Engineer: A leucine on one of the target's helices lies among nanobody side chains from both the loops and the framework. The target is an archaeal SCP2 domain-containing protein.

Target sequence: MVKYLSTEWAEQAKKKILTELDKAKDLKNMNASLLNVVQNVPPDNKTVYFYFKFVDGNLEELITGSDESIKQKNAEFTITGDYTTFVKISDGTTSSAMALLKGRVKLAGNKMKALTITKPIDTFNACIKKIETEY

Starting nanobody: QVKLEESGGGLVQAGRSLRLSCAASEHLDNLFLMGWFRQAPGKERESVAVINLRSGSTSYADSVKGRFTISRDNAKKTLYLQMNSLKPEDTAVYYCAALSASEGFKTSWGQGTQVTVSS

In silico complex, binder last:
């Protein structure tokens, strides 16, 4: 098991995406970058960032950490919410769609593009959910 | 601002079915997500079912999986919740919700419709 949002967790996520997902079929040749802003992360209640970028369905970057340089990556989409909500999404207790609609997470970014990338993002989330994760 | 109006609530005996409707003031193609939530007295509003209007993906709360079905009719600008095998614990005010891209991803809520399930 690896700790959620740790460097090791990020390496496991990269590995699963690269080995399990096809760039065209599964990821629809997606071009997108996304920053998850995870607030109140234990034990220090600090903010942890989880950033990823796809170019033509290829994973170009995936990083986690508290470093402000991650925030400065200028992602096209930002999803902000509390640690407990992100844990529930990650372990499958709720869906990102439910969390978003309920207002437990906030989405910022290009409205029209968000509509076009929903399916490959769902596939991405389902893949990383398979990581054996300690919360 | 999308306006949502729920209907179809009422008093129903346990084991029976109800179908809730939510009429939207604009085409569903302009919306990102729609869903049903419920709130029982003294409890927080909880998610029941959500549909992604672009991908068609659905999600359900564990307590309603296999009994409730979310669906839509684009021509009528209407979202549905088919509620089968109703139980007294399904008693709540049911709310329709929508997330519109045109509103900066802010959720719009309906006024709610009461569902009461008697034994």
């Amino acid at each position: 098991m690896v700790k959620y949002l740790s460097t090791e967790w990020a390496e496991q996520a990269k590995k699963k995406i690269l080995t399990e997902l096809d760039k065209a079929k599964d990821l629809k040749n997606m071009n997108a970058s996304l920053l998850n802003v995870v607030q109140n992360v234990p034990p220090d209640n600090k903010t942890v960032y989880f950033y990823f970028k796809f170019v033509d369905g290829n994973l170009e970057e995936l990083i986690t950490g508290s470093d402000e340089s991650i925030k400065q990556k200028n992602a096209e989409f930002t999803i902000t919410g509390d640690y407990t909500t992100f844990v529930k999404i990650s372990d499958g207790t709720t869906s990102s769609a439910m969390a978003l609609l309920k207002g437990r997470v906030k989405l910022a970014g290009n409205k029209m593009k968000a509509l076009t990338i929903t399916k490959p993002i769902d596939t991405f989330n389902a893949c990383i959910k398979k990581i054996e994760t300690e919360y | 601002q999308v306006k949502l109006e729920e209907s179809g609530g009422g008093l129903v005996q346990a084991g029976r079915s109800l179908r809730l409707s939510c009429a939207a003031s604009e085409h569903l193609d302009n919306l990102f997500l729609m869903g049903w939530f419920r709130q029982a007295p003294g409890k927080e509003r909880e998610s029941v079912a959500v549909i992604n209007l672009r991908s068609g993906s659905t999600s359900y709360a564990d307590s309603v999986k296999g009994r409730f079905t979310i669906s839509r009719d684009n021509a009528k600008k209407t979202l549905y919740l088919q509620m089968n095998s109703l139980k007294p614990e399904d008693t709540a005010v049911y709310y329709c919700a929508a997330l519109s891209a045109s509103e900066g991803f802010k959720t719009s809520w309906g006024q709610g419709t009461q569902v009461t399930v008697s034994s």

Analyst: That is the target's Leu101, numbering each chain sequentially rather than by an antibody scheme. It and its neighbors Ala97, Met98 and Leu100 form a hydrophobic patch. Every structure and binding effect here is computed, not measured.

Engineer: Each candidate carries replacements in the nanobody and is compared with the baseline, the best design so far. Does L33Y hold onto the target as well as the starting design?

Analyst: No, it is predicted to hold less well. In CDR1, Tyr33 covers the target's Ala97, Leu100 and Leu101, as leucine does. The binder's Asn52 gains a hydrogen bond to the target's Asp122, but its Phe32 loses the target's Leu100 and its own Ala97 loses Leu101. The ring may disturb nearby packing.

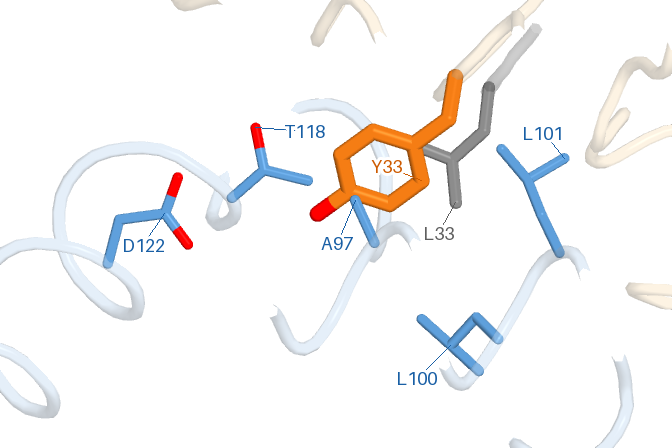
L33Y near target Ala97, Leu100 and Leu101, with the old side chain gray, the new one orange and target residues blue. In every panel, a dashed line is a polar contact in that particular model; the description keeps to bonds found in a majority of the models.

Engineer: Would M34I+S55R bind better or worse?

Analyst: Far worse, by prediction, with no reliable pose. Met34 in CDR1 only grazes the target's Leu101, and Ser55 in CDR2 its Thr118 and Asp122. Arginine could be too bulky, or isoleucine could unsettle the fold; this pair cannot separate them.

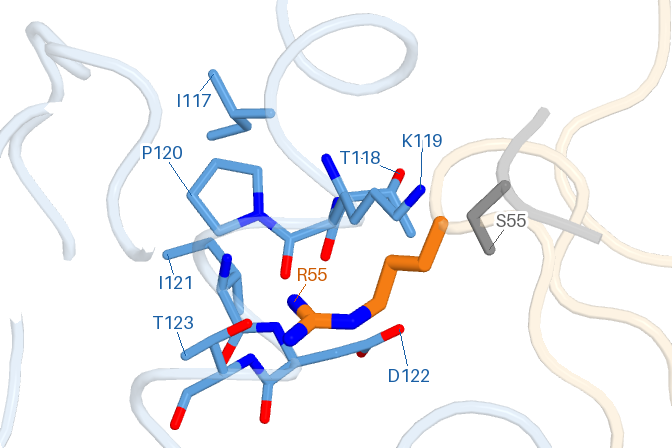
S55R overlaid on the baseline pose near target Thr118, Lys119 and Asp122.

Engineer: Would you keep L31V+F32Y+A98I or drop it?

Analyst: Drop it; predicted binding suffers badly and the pose becomes uncertain. The binder's Leu31 has no stable contact, and its Ala98 in CDR3 only brushes the target's Leu101. Phe32 rests on the target's Leu100 and Leu115, where a hydroxyl might be unwelcome, but any of the three could be responsible.

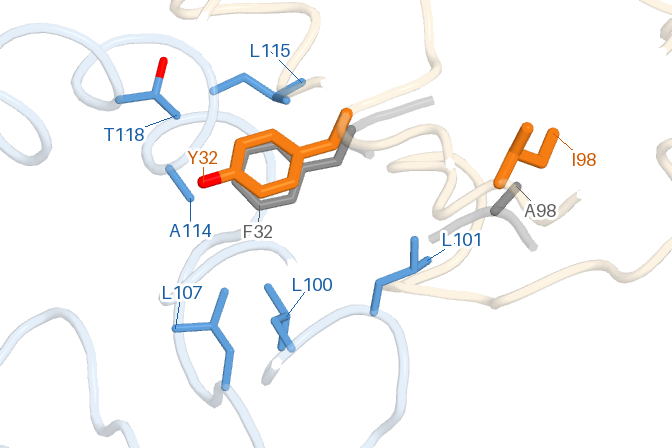
F32Y and A98I near target Leu100, Leu101 and Leu115.

Engineer: I'm tempted to drop G35D. Would I miss a better binder?

Analyst: No, predicted binding declines sharply, with no trustworthy pose. Gly35 in CDR1 lies at the fringe of the target's Leu101. Aspartate probably forces bulk and charge into a tight, oily space.

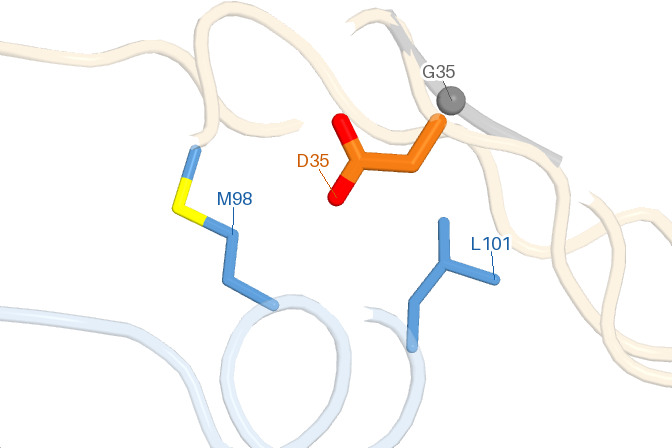
G35D overlaid on the baseline pose near target Met98 and Leu101.

Engineer: Should I expect S55G+S59N+G104N to boost binding?

Analyst: No, expect essentially no change. Position 55 loses its faint contacts. Asn59 in CDR2 still touches the target's Ser95, but without serine's hydrogen bond or its packing on Met98. Asn104 in CDR3 leans on the target's Lys111, which glycine only skims. Losses and gains may cancel, so the baseline stays.

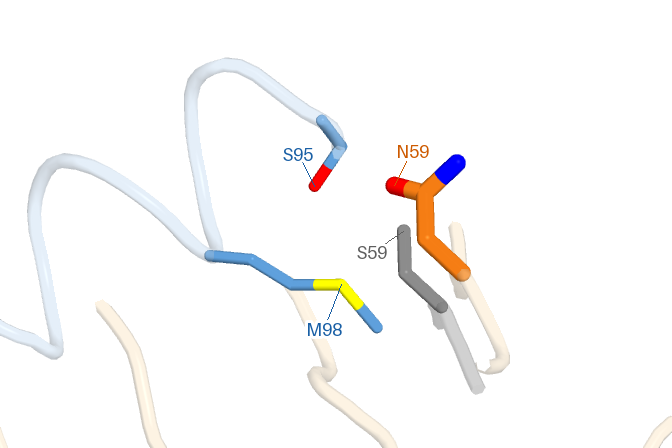
S59N near target Ser95 and Met98.

Engineer: Can L33I+A98G be regarded as beneficial?

Analyst: No, it is predicted to be strongly detrimental. Ile33 keeps leucine's three partners, and position 98 stays marginal. The binder's Arg45 loses its backbone hydrogen bond to the target's Lys102, while its Phe37 gains the target's Met98 and its Ser55 gains Lys119 and Asp122. These shifts hardly explain so large a decline.

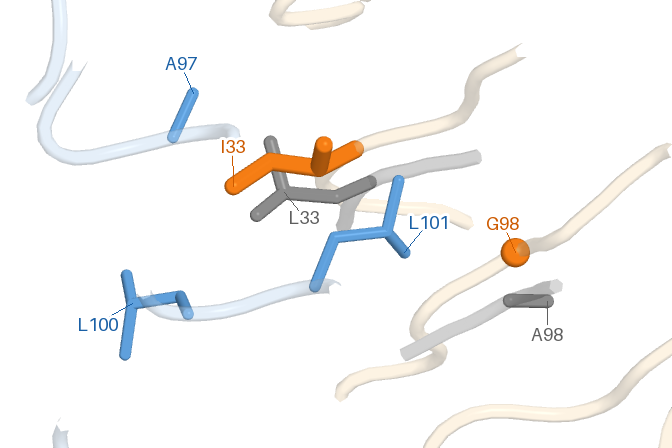
L33I and A98G near target Ala97, Leu100 and Leu101.

Engineer: Does F32L+S59T still hold on as well?

Analyst: Yes, and it is predicted to hold better, becoming the baseline. Leu32 keeps the target's Leu115 and trades Leu100 for Ala114. Thr59 rests on the target's Ser95 and Met98, without serine's hydrogen bond. The binder's Asn52 and Ser55 both gain hydrogen bonds to the target's Asp122, and Ser55 meets Lys119. CDR2 may sit more snugly, though neither replacement can take sole credit.

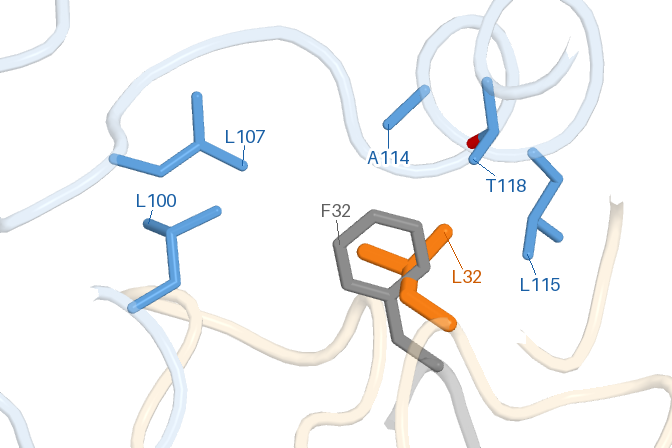
F32L near target Leu100, Ala114 and Leu115.

Engineer: Would L33I+F105W bind better or worse than this baseline?

Analyst: Far worse in the prediction, with no dependable pose. Leu33 covers the hydrophobic patch, while Phe105 in CDR3 fits against the target's Leu107, Ala108, Gly109 and Ala114. Tryptophan may be oversized there, but Ile33 also appears in the earlier poor pair, so both are suspect.

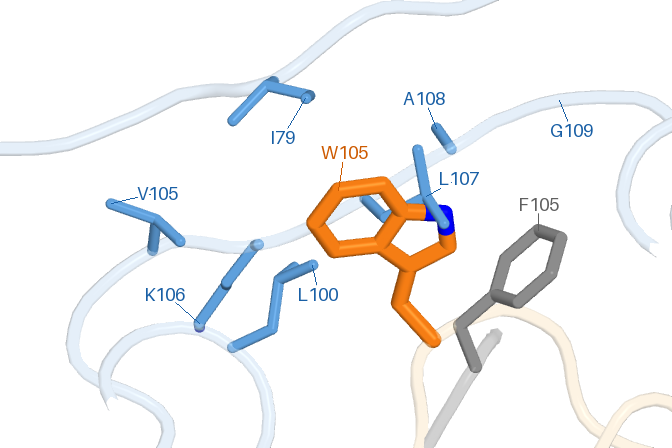
F105W overlaid on the baseline pose near target Leu107, Ala108 and Gly109.

Engineer: Would you keep or drop L33Y on the current baseline?

Analyst: Keep it; predicted binding improves, and it joins the baseline. Tyr33 retains the target's Ala97 and Leu101, leaves Leu100 and now hydrogen-bonds to Asp122. The binder's Thr107 gains a hydrogen bond to the target's Leu100 backbone. Meanwhile the binder's Ser55 loses its bond to Asp122, its Arg54 loses Thr118, and its Ala97 loses Leu101. Only F32L+S59T distinguishes this from the first attempt, so perhaps the smaller Leu32 lets tyrosine turn toward the carboxylate.

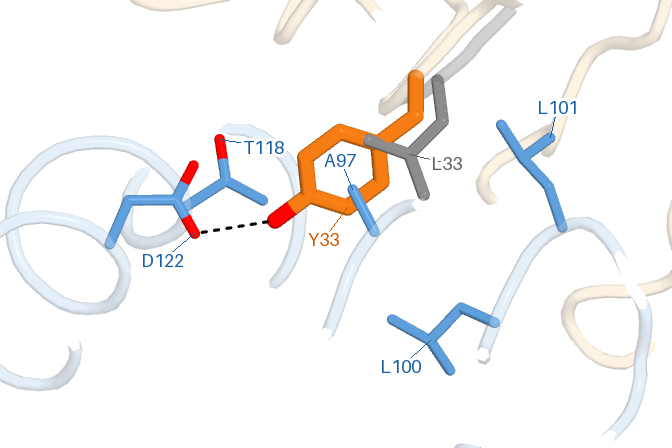
L33Y near target Ala97, Leu101 and Asp122.

Engineer: I'm tempted to drop Y33L+R54Y+F105W. Would I miss a better binder?

Analyst: No, predicted binding falls steeply. Leu33 regains the target's Leu100 but surrenders the Asp122 hydrogen bond. Tyr54 in CDR2 keeps the target's Leu115 and adds Thr116. Trp105 keeps the target's Leu107, Lys111 and Ala114 but loses Ala108 and Gly109, suggesting a poorer fit along the strand. Undoing the helpful tyrosine probably accounts for part of the decline.

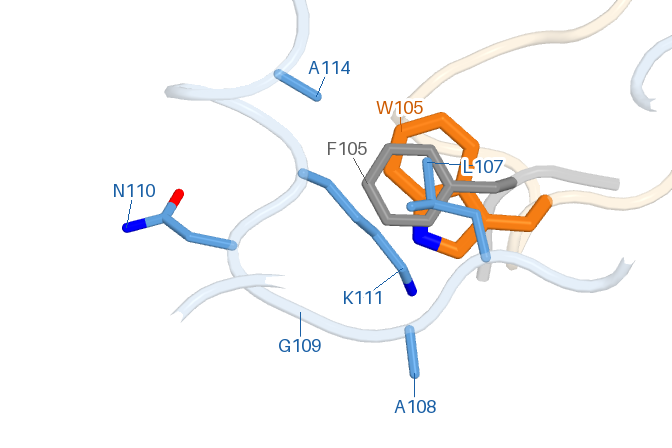
F105W near target Leu107, Ala108, Gly109, Lys111 and Ala114.

Engineer: Should I expect a boost from L31F+A101R+S102Y?

Analyst: Yes, a boost is predicted, and all three enter the baseline. Phe31 in CDR1 only grazes the target's Leu115, like the leucine it replaces. In CDR3, Arg101 meets the target's Lys111 and Leu115, as alanine does, and Tyr102 has no lasting contact where serine brushes Lys111. The binder's Thr107 even loses its bond to the target's Leu100. The contacts don't explain this gain.

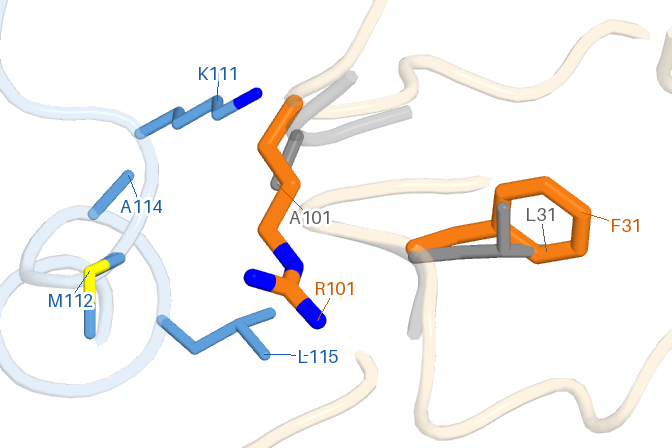
A101R and L31F near target Lys111 and Leu115.

Engineer: Can Y33R+F105Y be regarded as beneficial?

Analyst: No, it is predicted to be very harmful, and no clear pose emerges. Tyr33 spans the target's Ala97, Leu101, Thr118 and Asp122. Arginine might pair with that aspartate, but would put charge beside the hydrophobic patch. Tyr105 adds a hydroxyl where phenylalanine fits closely along the target's strand. Either could be costly.

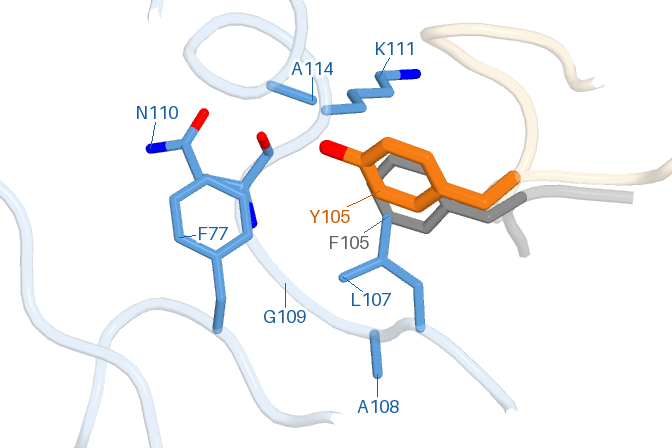
F105Y overlaid on the baseline pose near target Leu107, Gly109 and Ala114.

Engineer: Does A98V+G104F hold on as well as the baseline?

Analyst: No, its predicted hold is far weaker and its placement unreliable. The binder's Ala98 scarcely reaches the target's Leu101, but its Gly104 makes a backbone hydrogen bond to the target's Lys106. A ring might obstruct that approach, although asparagine is tolerated in an earlier combination. Valine could instead distort the base of CDR3.

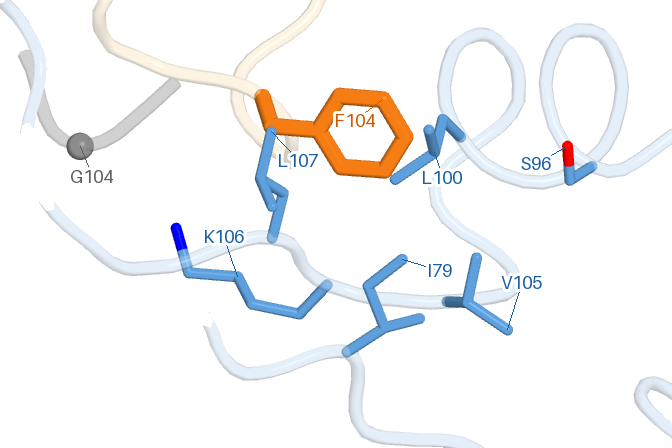
G104F overlaid on the baseline pose near target Lys106 and Leu107.

Engineer: Would N52K bind better or worse?

Analyst: Much worse, according to the prediction, with no credible pose. Asn52 in CDR2 hydrogen-bonds to the target's Asp122 and to both the backbone and side chain of its Thr118. Lysine's charge suits aspartate, but its long side chain probably cannot reproduce a compact amide that both donates and accepts hydrogen bonds.

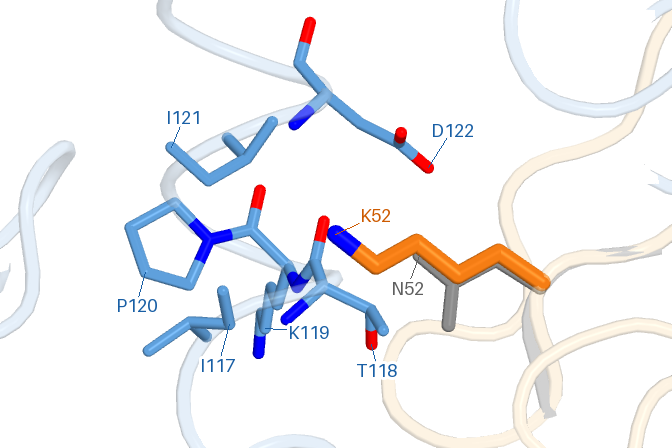
N52K overlaid on the baseline pose near target Thr118 and Asp122.

Engineer: Would you keep V50G or drop it?

Analyst: Drop it; predicted binding suffers greatly and the pose is unresolved. Val50 in CDR2 sits against the target's Ala97, Met98 and Leu101. Removing its side chain likely leaves a cavity over the hydrophobic patch.

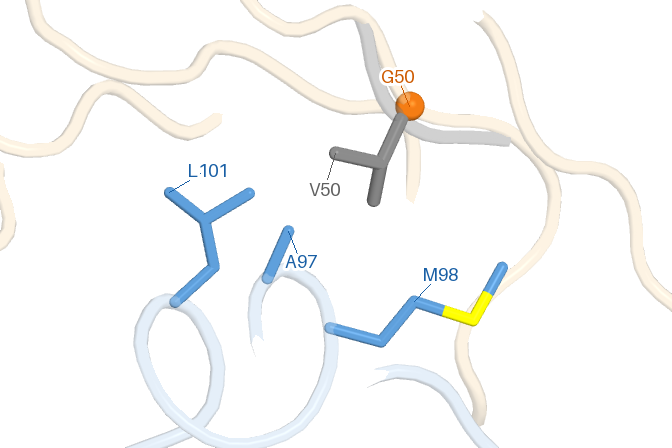
V50G overlaid on the baseline pose near target Ala97, Met98 and Leu101.

Engineer: I'm tempted to drop N52S+G104F. Would I miss a better binder?

Analyst: No, a large decline is predicted, without a convincing pose. Ser52 may be too short to bridge the target's Thr118 and Asp122 as asparagine does, and Phe104 again threatens the backbone bond to the target's Lys106. Neither is tested alone.

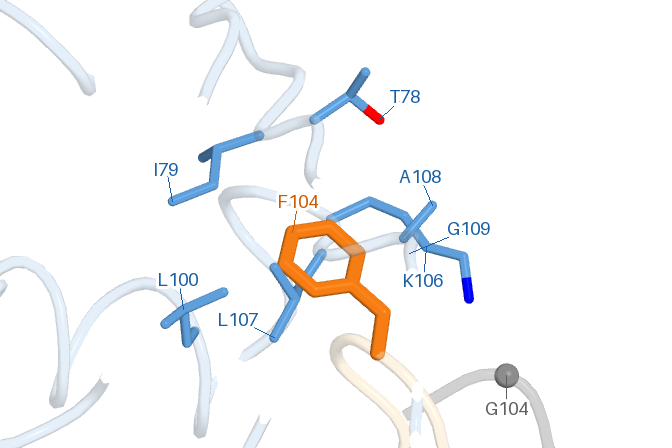
G104F overlaid on the baseline pose near target Lys106, Leu107 and Ala108.

Engineer: Should I expect D29S+S55N to boost binding?

Analyst: No, expect a steep decline, with the pose left uncertain. Asp29 in CDR1 hardly touches the target's Leu115, while Ser55 rests against its Lys119. Asparagine may crowd that spot, or aspartate may help shape CDR1; such light contacts cannot settle it.

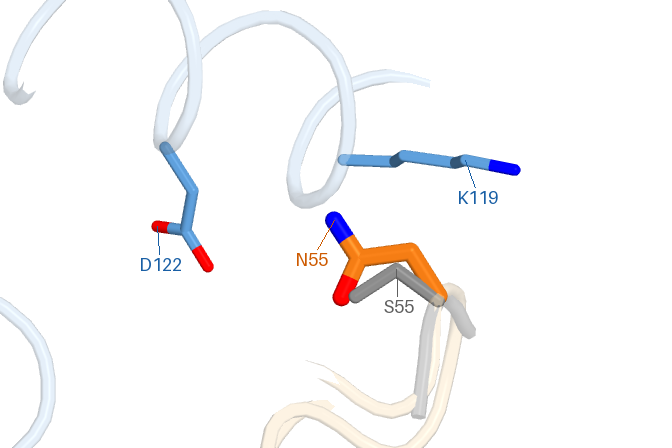
S55N overlaid on the baseline pose near target Lys119 and Asp122.

Engineer: Can Y102P be regarded as beneficial?

Analyst: No, it is predicted to be highly detrimental, with no reliable placement. The binder's Tyr102 has no persistent target contact, so the cause is probably indirect. Proline restricts the backbone and could bend CDR3, displacing the binder's Gly104 and Phe105.

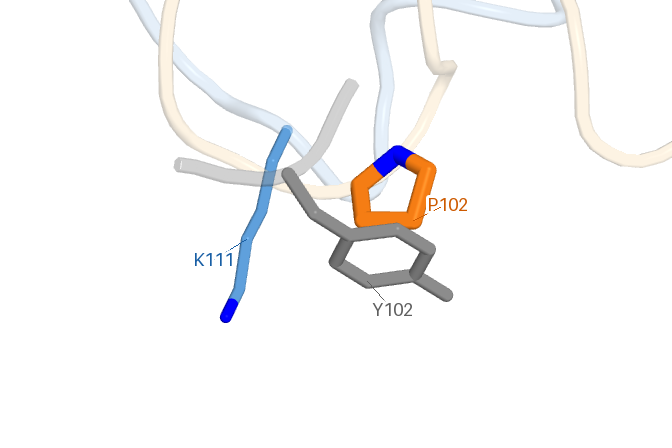
Y102P overlaid on the baseline pose near target Lys111.

Engineer: Which design comes out best overall?

Analyst: The one carrying L31F+F32L+L33Y+S59T+A101R+S102Y. It is predicted to bind far better than the start, and its interface is modelled with confidence.

Final sequence: QVKLEESGGGLVQAGRSLRLSCAASEHLDNFLYMGWFRQAPGKERESVAVINLRSGSTTYADSVKGRFTISRDNAKKTLYLQMNSLKPEDTAVYYCAALSRYEGFKTSWGQGTQVTVSS

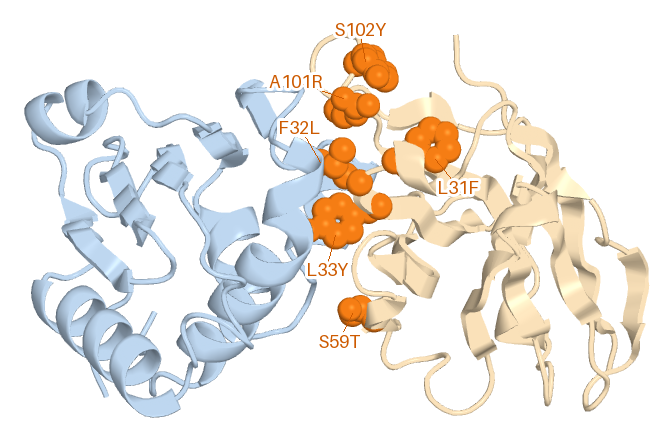
The final complex, with the target pale blue, the binder pale orange and side chains that differ from the start as orange spheres.

Engineer: So what does this target want from a binder?

Analyst: The predictions favor hydrophobic cover over the target's Ala97, Met98, Leu100 and Leu101, supplied by the binder's Tyr33, Phe37, Val50 and Leu99, with Ser47 and Thr59 beside Met98. They favor precise hydrogen bonding at the patch's edge, where the binder's Asn52 bridges the target's Thr118 and Asp122. Tyr33 also reaches Asp122, but helps only once F32L+S59T is present.

In CDR3 they favor Phe105 along the target's strand from Leu107 to Gly109, with Gly104 bonding to the target's Lys106. The framework keeps two further anchors, neither tested by replacement: Glu44 forms a salt bridge with the target's Arg104, and Arg45 a backbone hydrogen bond with its Lys102.

The clearest things to avoid are aspartate at binder position 35, glycine at 50, lysine at 52 and proline at 102. Larger rings at 105, phenylalanine at 104, isoleucine at 33, longer side chains at 55 and departures from alanine at 98 also look unfavorable, though they are seen only in combinations.